An arginine stood at the edge of the binding site on the nucleotide exchange factor GrpE from Xanthomonadaceae, placing a positive charge beside a largely hydrophobic, helical surface. A 64-residue minibinder was varied against this site. All structures were modelled, and every gain, loss or retention of binding was assessed by computation rather than measured.

Target sequence: MTQPPAAVTPAVVDLAVDAWKLARLFERVVARLDAGEQGRYVNQARFLLRRIDATLEAAGARLVSIEGQVFEPGQAATPLNLADFDADTPLVVAQMLEPIVMGREGVLRMGTMLLQPRPQGASP

Starting binder: MSKKEKKKIVKIILIIIDSLLEQVDLFKSIVSGDDKEINQYLEKLKKKLKRLEKKYKKILKKAN

Co-folded model of the target and the binder:
Amino acid sequence: MTQPPAAVTPAVVDLAVDAWKLARLFERVVARLDAGEQGRYVNQARFLLRRIDATLEAAGARLVSIEGQVFEPGQAATPLNLADFDADTPLVVAQMLEPIVMGREGVLRMGTMLLQPRPQGASP
Amino acid sequence: MSKKEKKKIVKIILIIIDSLLEQVDLFKSIVSGDDKEINQYLEKLKKKLKRLEKKYKKILKKAN
């Protein structure tokens, strides 16, 4: 089906990315509040985010984060700082800046991300 | 794309915009006025969402 319910348009994808970015920033800000204050806002925010997620799912789109995964060429996200590292440095996804937008038949929009060296305990 | 399908897309867009505006307002209620970068981001996003809301409400009205 070239058009999952024909609702997955560039405008929908763009707004979905905006929603994800806002949610991620909100999570960071709420995490800085006292635990008691966090409770008041988390429930309200979860309701709004679930509404956005349900609307996107009904339109045939979902947002995907690979934050924390080992970096591999061919992932559906563009690393913005890859050139900062030597070619043989093991890397992980430190932060997703924009999510991967998935449709029913594949990637609708590449994500963007920042990489970091793989955290190491004793040795690779 | 049929008139029915176009109207459905516009309604979906307006639902997402409405939800985002509600979340921006909630977010602004907890962000310190001293967080310049966060407040600037929220203001830019709100202006974008209001502009899009007006655009798509006009489209929906003409589709009726």
């Amino acid at each position: 089906m070239t058009q999952p319910p024909a609702a997955v348009t560039p405008a929908v994808v763009d707004l979905a990315v905006d929603a994800w970015k806002l949610a991620r920033l909100f999570e960071r800000v709420v995490a800085r509040l006292d635990a008691g204050e966090q409770g008041r806002y988390v429930n309200q925010a979860r309701f709004l985010l679930r509404r956005i997620d349900a609307t996107l799912e009904a339109a045939g789109a979902r947002l995907v984060s690979i934050e924390g995964q080992v970096f591999e060429p061919g992932q559906a996200a563009t690393p913005l700082n890859l050139a900062d590292f030597d070619a043989d440095t093991p890397l992980v996804v430190a932060q997703m800046l924009e999510p991967i937008v998935m449709g029913r038949e594949g990637v609708l929009r590449m994500g963007t991300m920042l990489l970091q060296p793989r955290p190491q305990g004793a040795s690779p | 794309m049929s008139k029915k399908e176009k109207k459905k897309i516009v309604k979906i867009i307006l639902i997402i915009i409405d939800s985002l505006l509600e979340q921006v307002d909630l977010f602004k209620s907890i962000v310190s006025g001293d967080d310049k970068e966060i407040n600037q981001y929220l203001e830019k996003l709100k202006k974008k969402l209001k502009r899009l809301e007006k655009k798509y409400k006009k489209i929906l009205k003409k589709a009726n």

The binder's first helix laid isoleucines, leucines and F27 along the target, while its S19 and E22 engaged the arginine, target R51. The second helix covered target D18, L22 and L25. Each variant was made from and compared with the reference, the best design up to that point, initially the starting binder. All substitutions were in the binder.

I38W/L52W was predicted to bind far worse. In the second helix, binder I38 had rested on target L25, and binder L52 had grazed target L15. The variant could not be placed reliably on the target, so a poor fit of the bulky tryptophans was only a possible explanation.

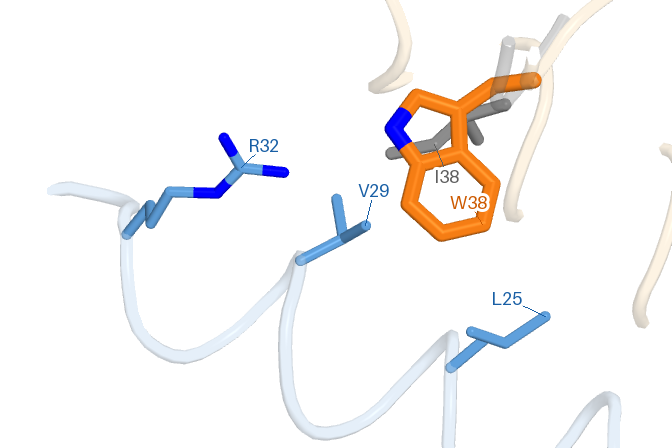
Binder I38W with target L25, V29 and R32, showing the old side chain in gray, the new one in orange and target residues in blue. Throughout, dashed lines are the polar contacts of just the one model drawn; the text goes by what most predictions agree on, which may be fewer bonds.

E22R/V31I left predicted binding about the same, and the reference was retained. Binder E22 had packed against target L48 and formed a salt bridge with R51, whereas arginine brought a like charge near R51. Binder position 31 still only brushed target V29. The salt bridge therefore appeared dispensable.

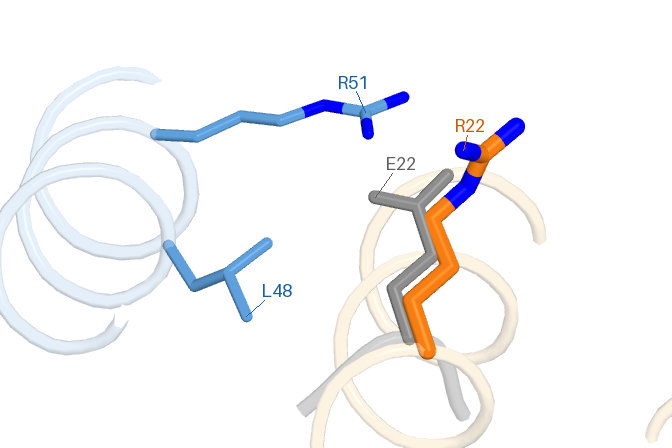
Binder E22R with target L48 and R51.

For I13L/F27W/V31D, the prediction was far worse binding. Binder L13 exchanged target L15 for A11, W27 kept the phenylalanine's partners, and D31 lost a marginal contact with target V29. Elsewhere, binder I16 left target T55 and binder S19 lost its hydrogen bond to R51, suggesting that the first helix had shifted.

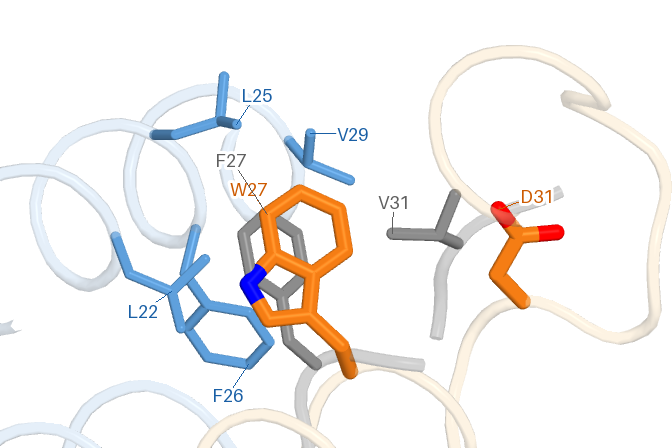
Binder F27W and V31D with target L22, L25, F26 and V29.

I15M/S19T/L26Y was predicted to bind worse. Binder M15 scarcely reached target T55, against which isoleucine had packed, and T19 lacked the serine's hydrogen bond to target R51. Binder Y26 kept target F26 and Q44 but lost Y41 and A45. Contacts thinned at every substituted position, so no single cause emerged.

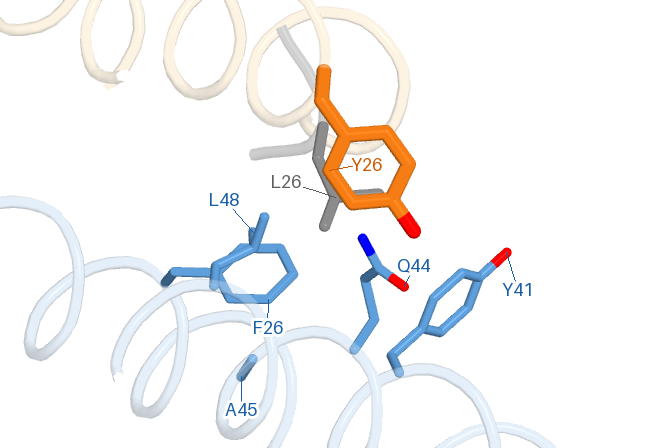
Binder L26Y with target F26, Y41, Q44 and A45.

Far worse binding was predicted for I15V/L42D/L49I, which yielded no dependable model of the complex. Binder I15 had contacted target T55, while L42 and L49 lay at the fringe of the interface. A charge at position 42 may have disturbed packing between the binder's helices, although this was not tested alone.

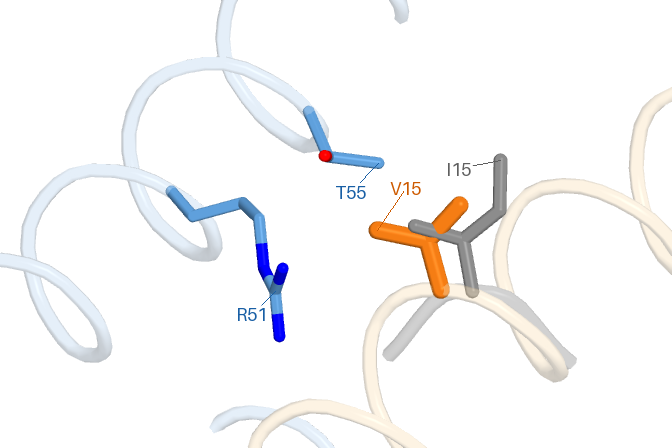
Binder I15V with target R51 and T55.

D18N/S19K/L26Y was predicted to bind far worse. Binder position 18 had no stable target partner in either form. Binder K19 still packed against target I52, but replaced the hydrogen bond to R51 with a nearby positive charge, a plausible source of repulsion. Binder Y26 again lost target A45.

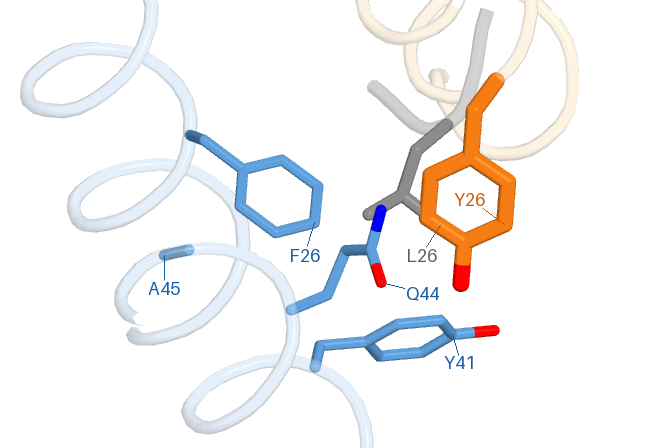
Binder L26Y with target F26, Y41, Q44 and A45.

With L20Y/L26K/I38Y, predicted binding was far worse, and no bound arrangement could be assigned with confidence. Binder L20 had lain against target D18, A19 and I52, binder L26 against target F26 and Y41, and binder I38 against target L25. Crowding by the tyrosines or partial burial of the lysine could have been responsible.

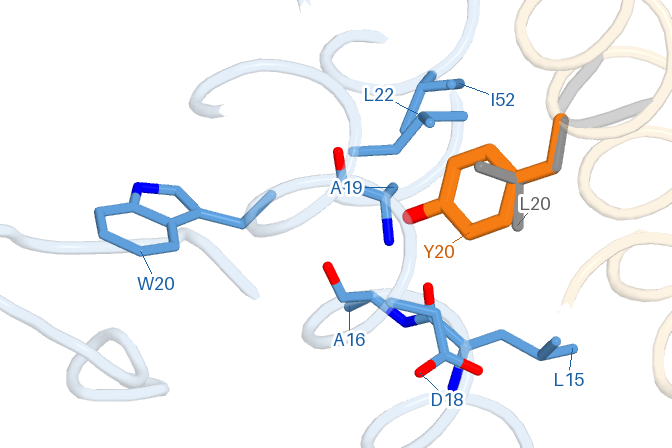
Binder L20Y, laid onto the reference pose, with target L15, D18, A19, L22 and I52.

K8F/I16L/L20Q was predicted to bind better and became the reference. Where lysine had made no lasting contact, binder F8 reached target A7 and A58. Binder L16 added target V12 and L56 to L15 and T55. Binder Q20 stayed against target D18 and A19, traded I52 for L22, and hydrogen-bonded to the backbone of target L15. Together, wider hydrophobic coverage and this polar anchor apparently outweighed the loss of the salt bridge between binder D35 and target R32.

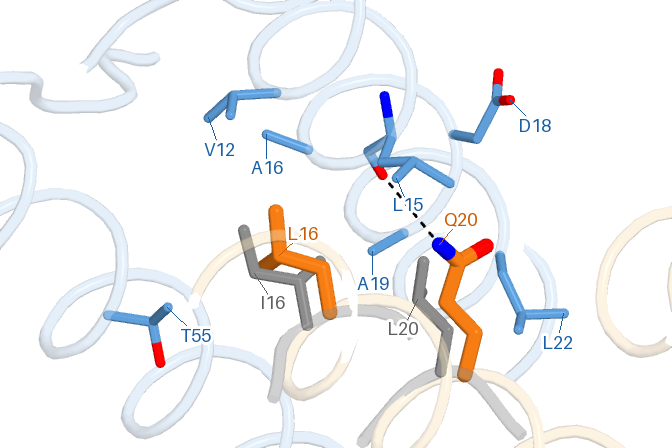
Binder L20Q and I16L with target V12, L15, D18, A19, L22 and T55.

E22Y/F27L made little difference to predicted binding and was not carried forward. Binder Y22 gave up the salt bridge to target R51 and leaned on L48, while binder L27 retained target L22, L25, F26 and V29. The bridge from binder D35 to target R32 returned. An aromatic ring at position 27 thus seemed unnecessary.

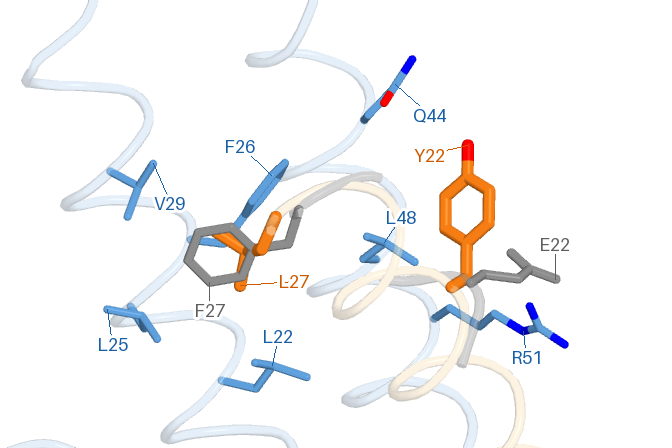
Binder F27L and E22Y with target L22, L25, F26, V29, L48 and R51.

E22W/Y41I was predicted to bind far worse. Binder W22 exchanged the salt bridge for packing on target F47 and L48, and binder I41 lost the tyrosine's contacts with target L22 and L25. Binder Q20 and V24 also left target L22. Because position 22 had tolerated other large residues, Y41I was the likelier cause, though it was not isolated.

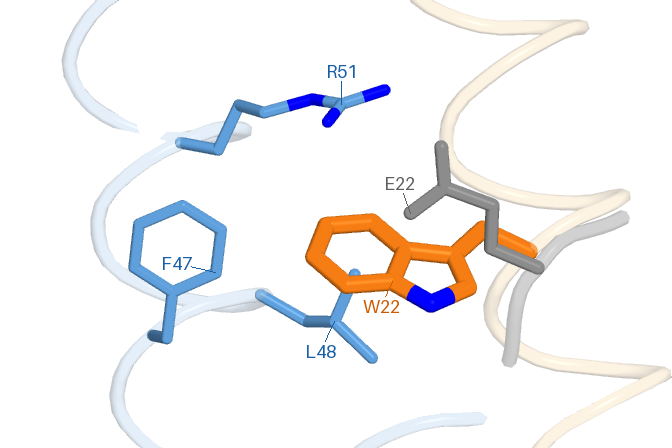
Binder E22W with target F47, L48 and R51.

Predicted binding worsened with F27Y/L42A/L49A. Binder Y27 kept target L22 and F26 but lost L25 and V29, and binder Q20 lost its hydrogen bond to target L15. The replaced leucines had hardly touched the target, so any cost of shortening them may have arisen within the binder's core.

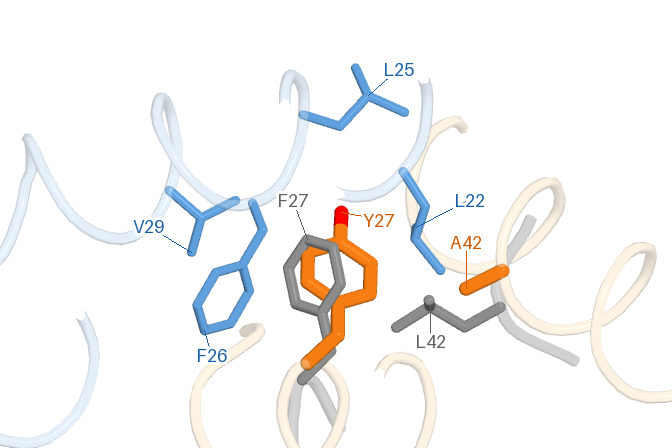
Binder F27Y and L42A with target L22, L25, F26 and V29.

Q23F/L42Y was predicted to bind worse. Binder F23 added target A23, F26 and A45 to the glutamine's partners, L22 and L48, while binder Y42 remained peripheral. However, binder V24 and Y41 both lost target L22, suggesting that the new ring gained its contacts at the expense of neighboring packing.

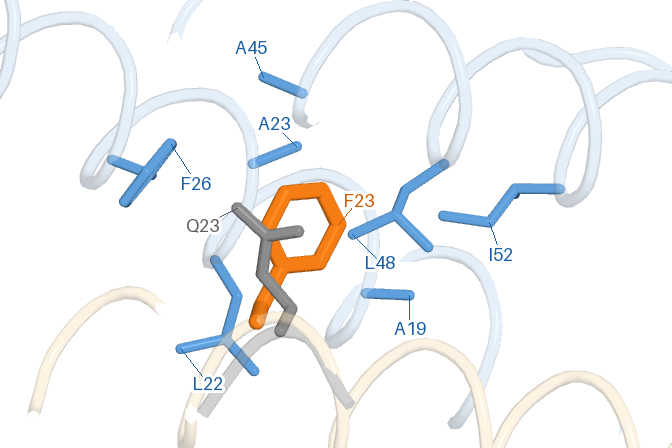
Binder Q23F with target L22, A23, F26, A45 and L48.

The I13F/Q23W/L26F variant was predicted to bind far worse. Binder F13 added target A11, and binder F26 kept the leucine's partners. Binder W23 spread as far as target A23, L49 and I52, but binder Q20 and V24 came away from target L22. As with Q23F, a large ring may have wedged the surfaces apart.

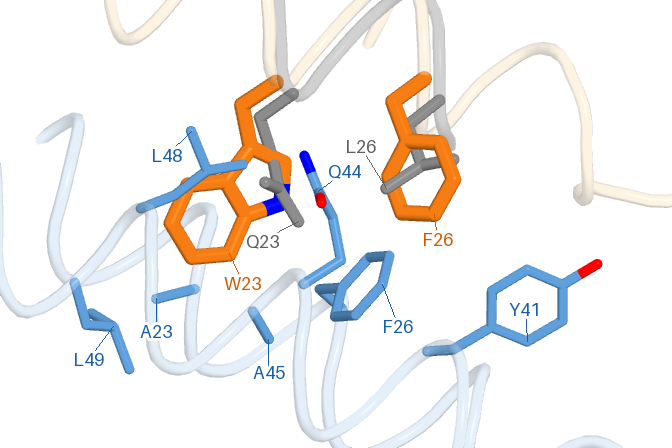
Binder Q23W and L26F with target A23, F26, Y41, Q44, A45, L48 and L49.

Better binding was predicted for F27A/S29E, which was carried forward with K8F/I16L/L20Q as the new reference. Binder A27 kept only target F26, giving up L22, L25 and V29. Binder E29, unlike the unengaged serine, formed a salt bridge with target R40 and both hydrogen-bonded to and packed against target Y41. Binder I30 and V31 gained target V30 and V29, respectively, and binder D35 again paired with target R32. The smaller residue may have let this end of the helix settle closer while glutamate secured it, but their contributions were not separated.

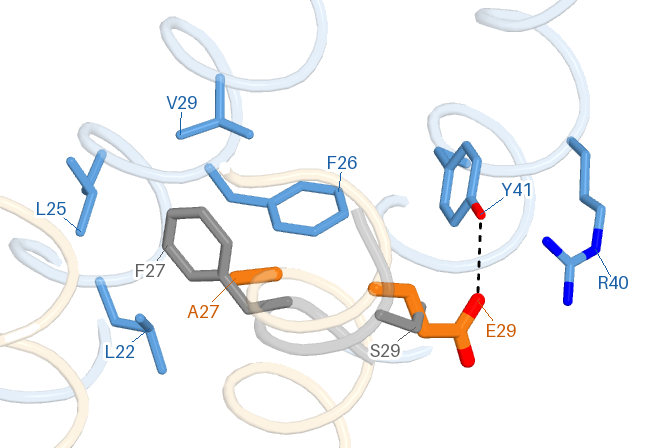
Binder F27A and S29E with target L22, L25, F26, V29, R40 and Y41.

I13R/L42F was predicted to bind far worse. Binder R13 retained target V12 and L15, adding A11 and a hydrogen bond to T9, and binder F42 stayed on target L25. Binder Q20 lost a hydrogen bond to the backbone of target A19. Placing a charge on a hydrophobic patch may have cost more than the new bond returned.

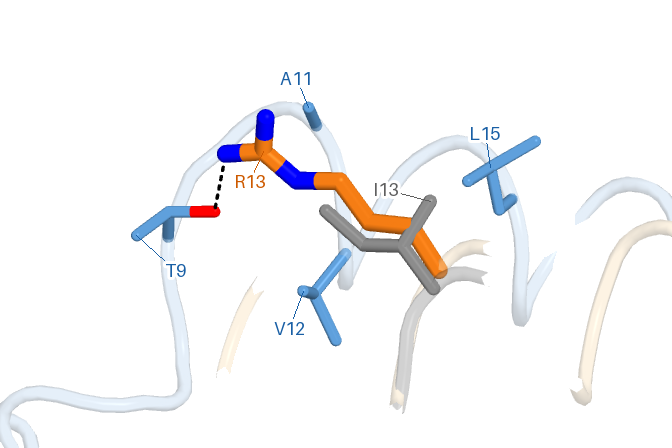
Binder I13R with target T9, A11, V12 and L15.

S19N/E29A/L45F gave far worse predicted binding. Binder N19 hydrogen-bonded to the backbone of target L48 instead of to R51, and binder F45 kept target D18 and L22. Binder A29 lost the glutamate's links to target R40 and Y41, a plausible contributor, although binder Q20 also lost its bond to target A19.

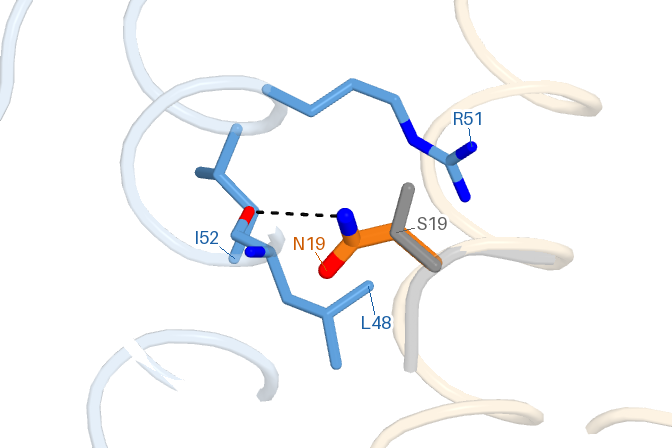
Binder S19N with target L48, R51 and I52.

The best design overall was K8F/I16L/L20Q/F27A/S29E. It was predicted to bind far better than the starting binder, and its interface was modelled with confidence.

Final binder: MSKKEKKFIVKIILILIDSQLEQVDLAKEIVSGDDKEINQYLEKLKKKLKRLEKKYKKILKKAN

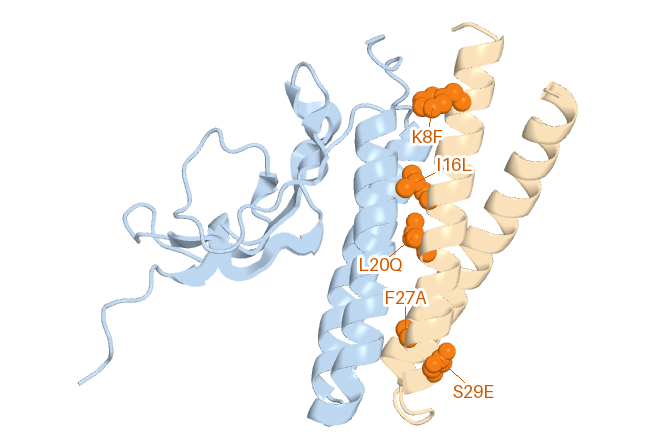
The final complex, with the target in pale blue, the binder in pale orange and side chains that differ from the start as orange spheres.

Against this target, the predictions favored a long helix with a mostly aliphatic face and well-placed polar groups. Binder F8, I9, I12, I13, I15, L16 and I17 covered the patch around target A7, V12, L15 and T55, while binder L26 and I30 met target F26 and Y41. The favored polar residues were serine at binder position 19 for target R51, glutamine at 20 for the target backbone, and glutamate at 29 for target R40 and Y41. Binder position 27 could be small, at least alongside E29, and position 22 did not appear to need its charge. On the second helix, the predictions favored keeping I38, Y41, L42 and L45 over target L22 and L25.

The disfavored variants carried aromatic rings at binder positions 23, 26 or 38, positive charges at 13, 19 or 26, or replacements of Y41 or L42. Each of these was seen only alongside other substitutions, so the individual warnings remained inferences. Extra contacts from a larger side chain did not improve predicted binding when the packing around target L22 was lost with them.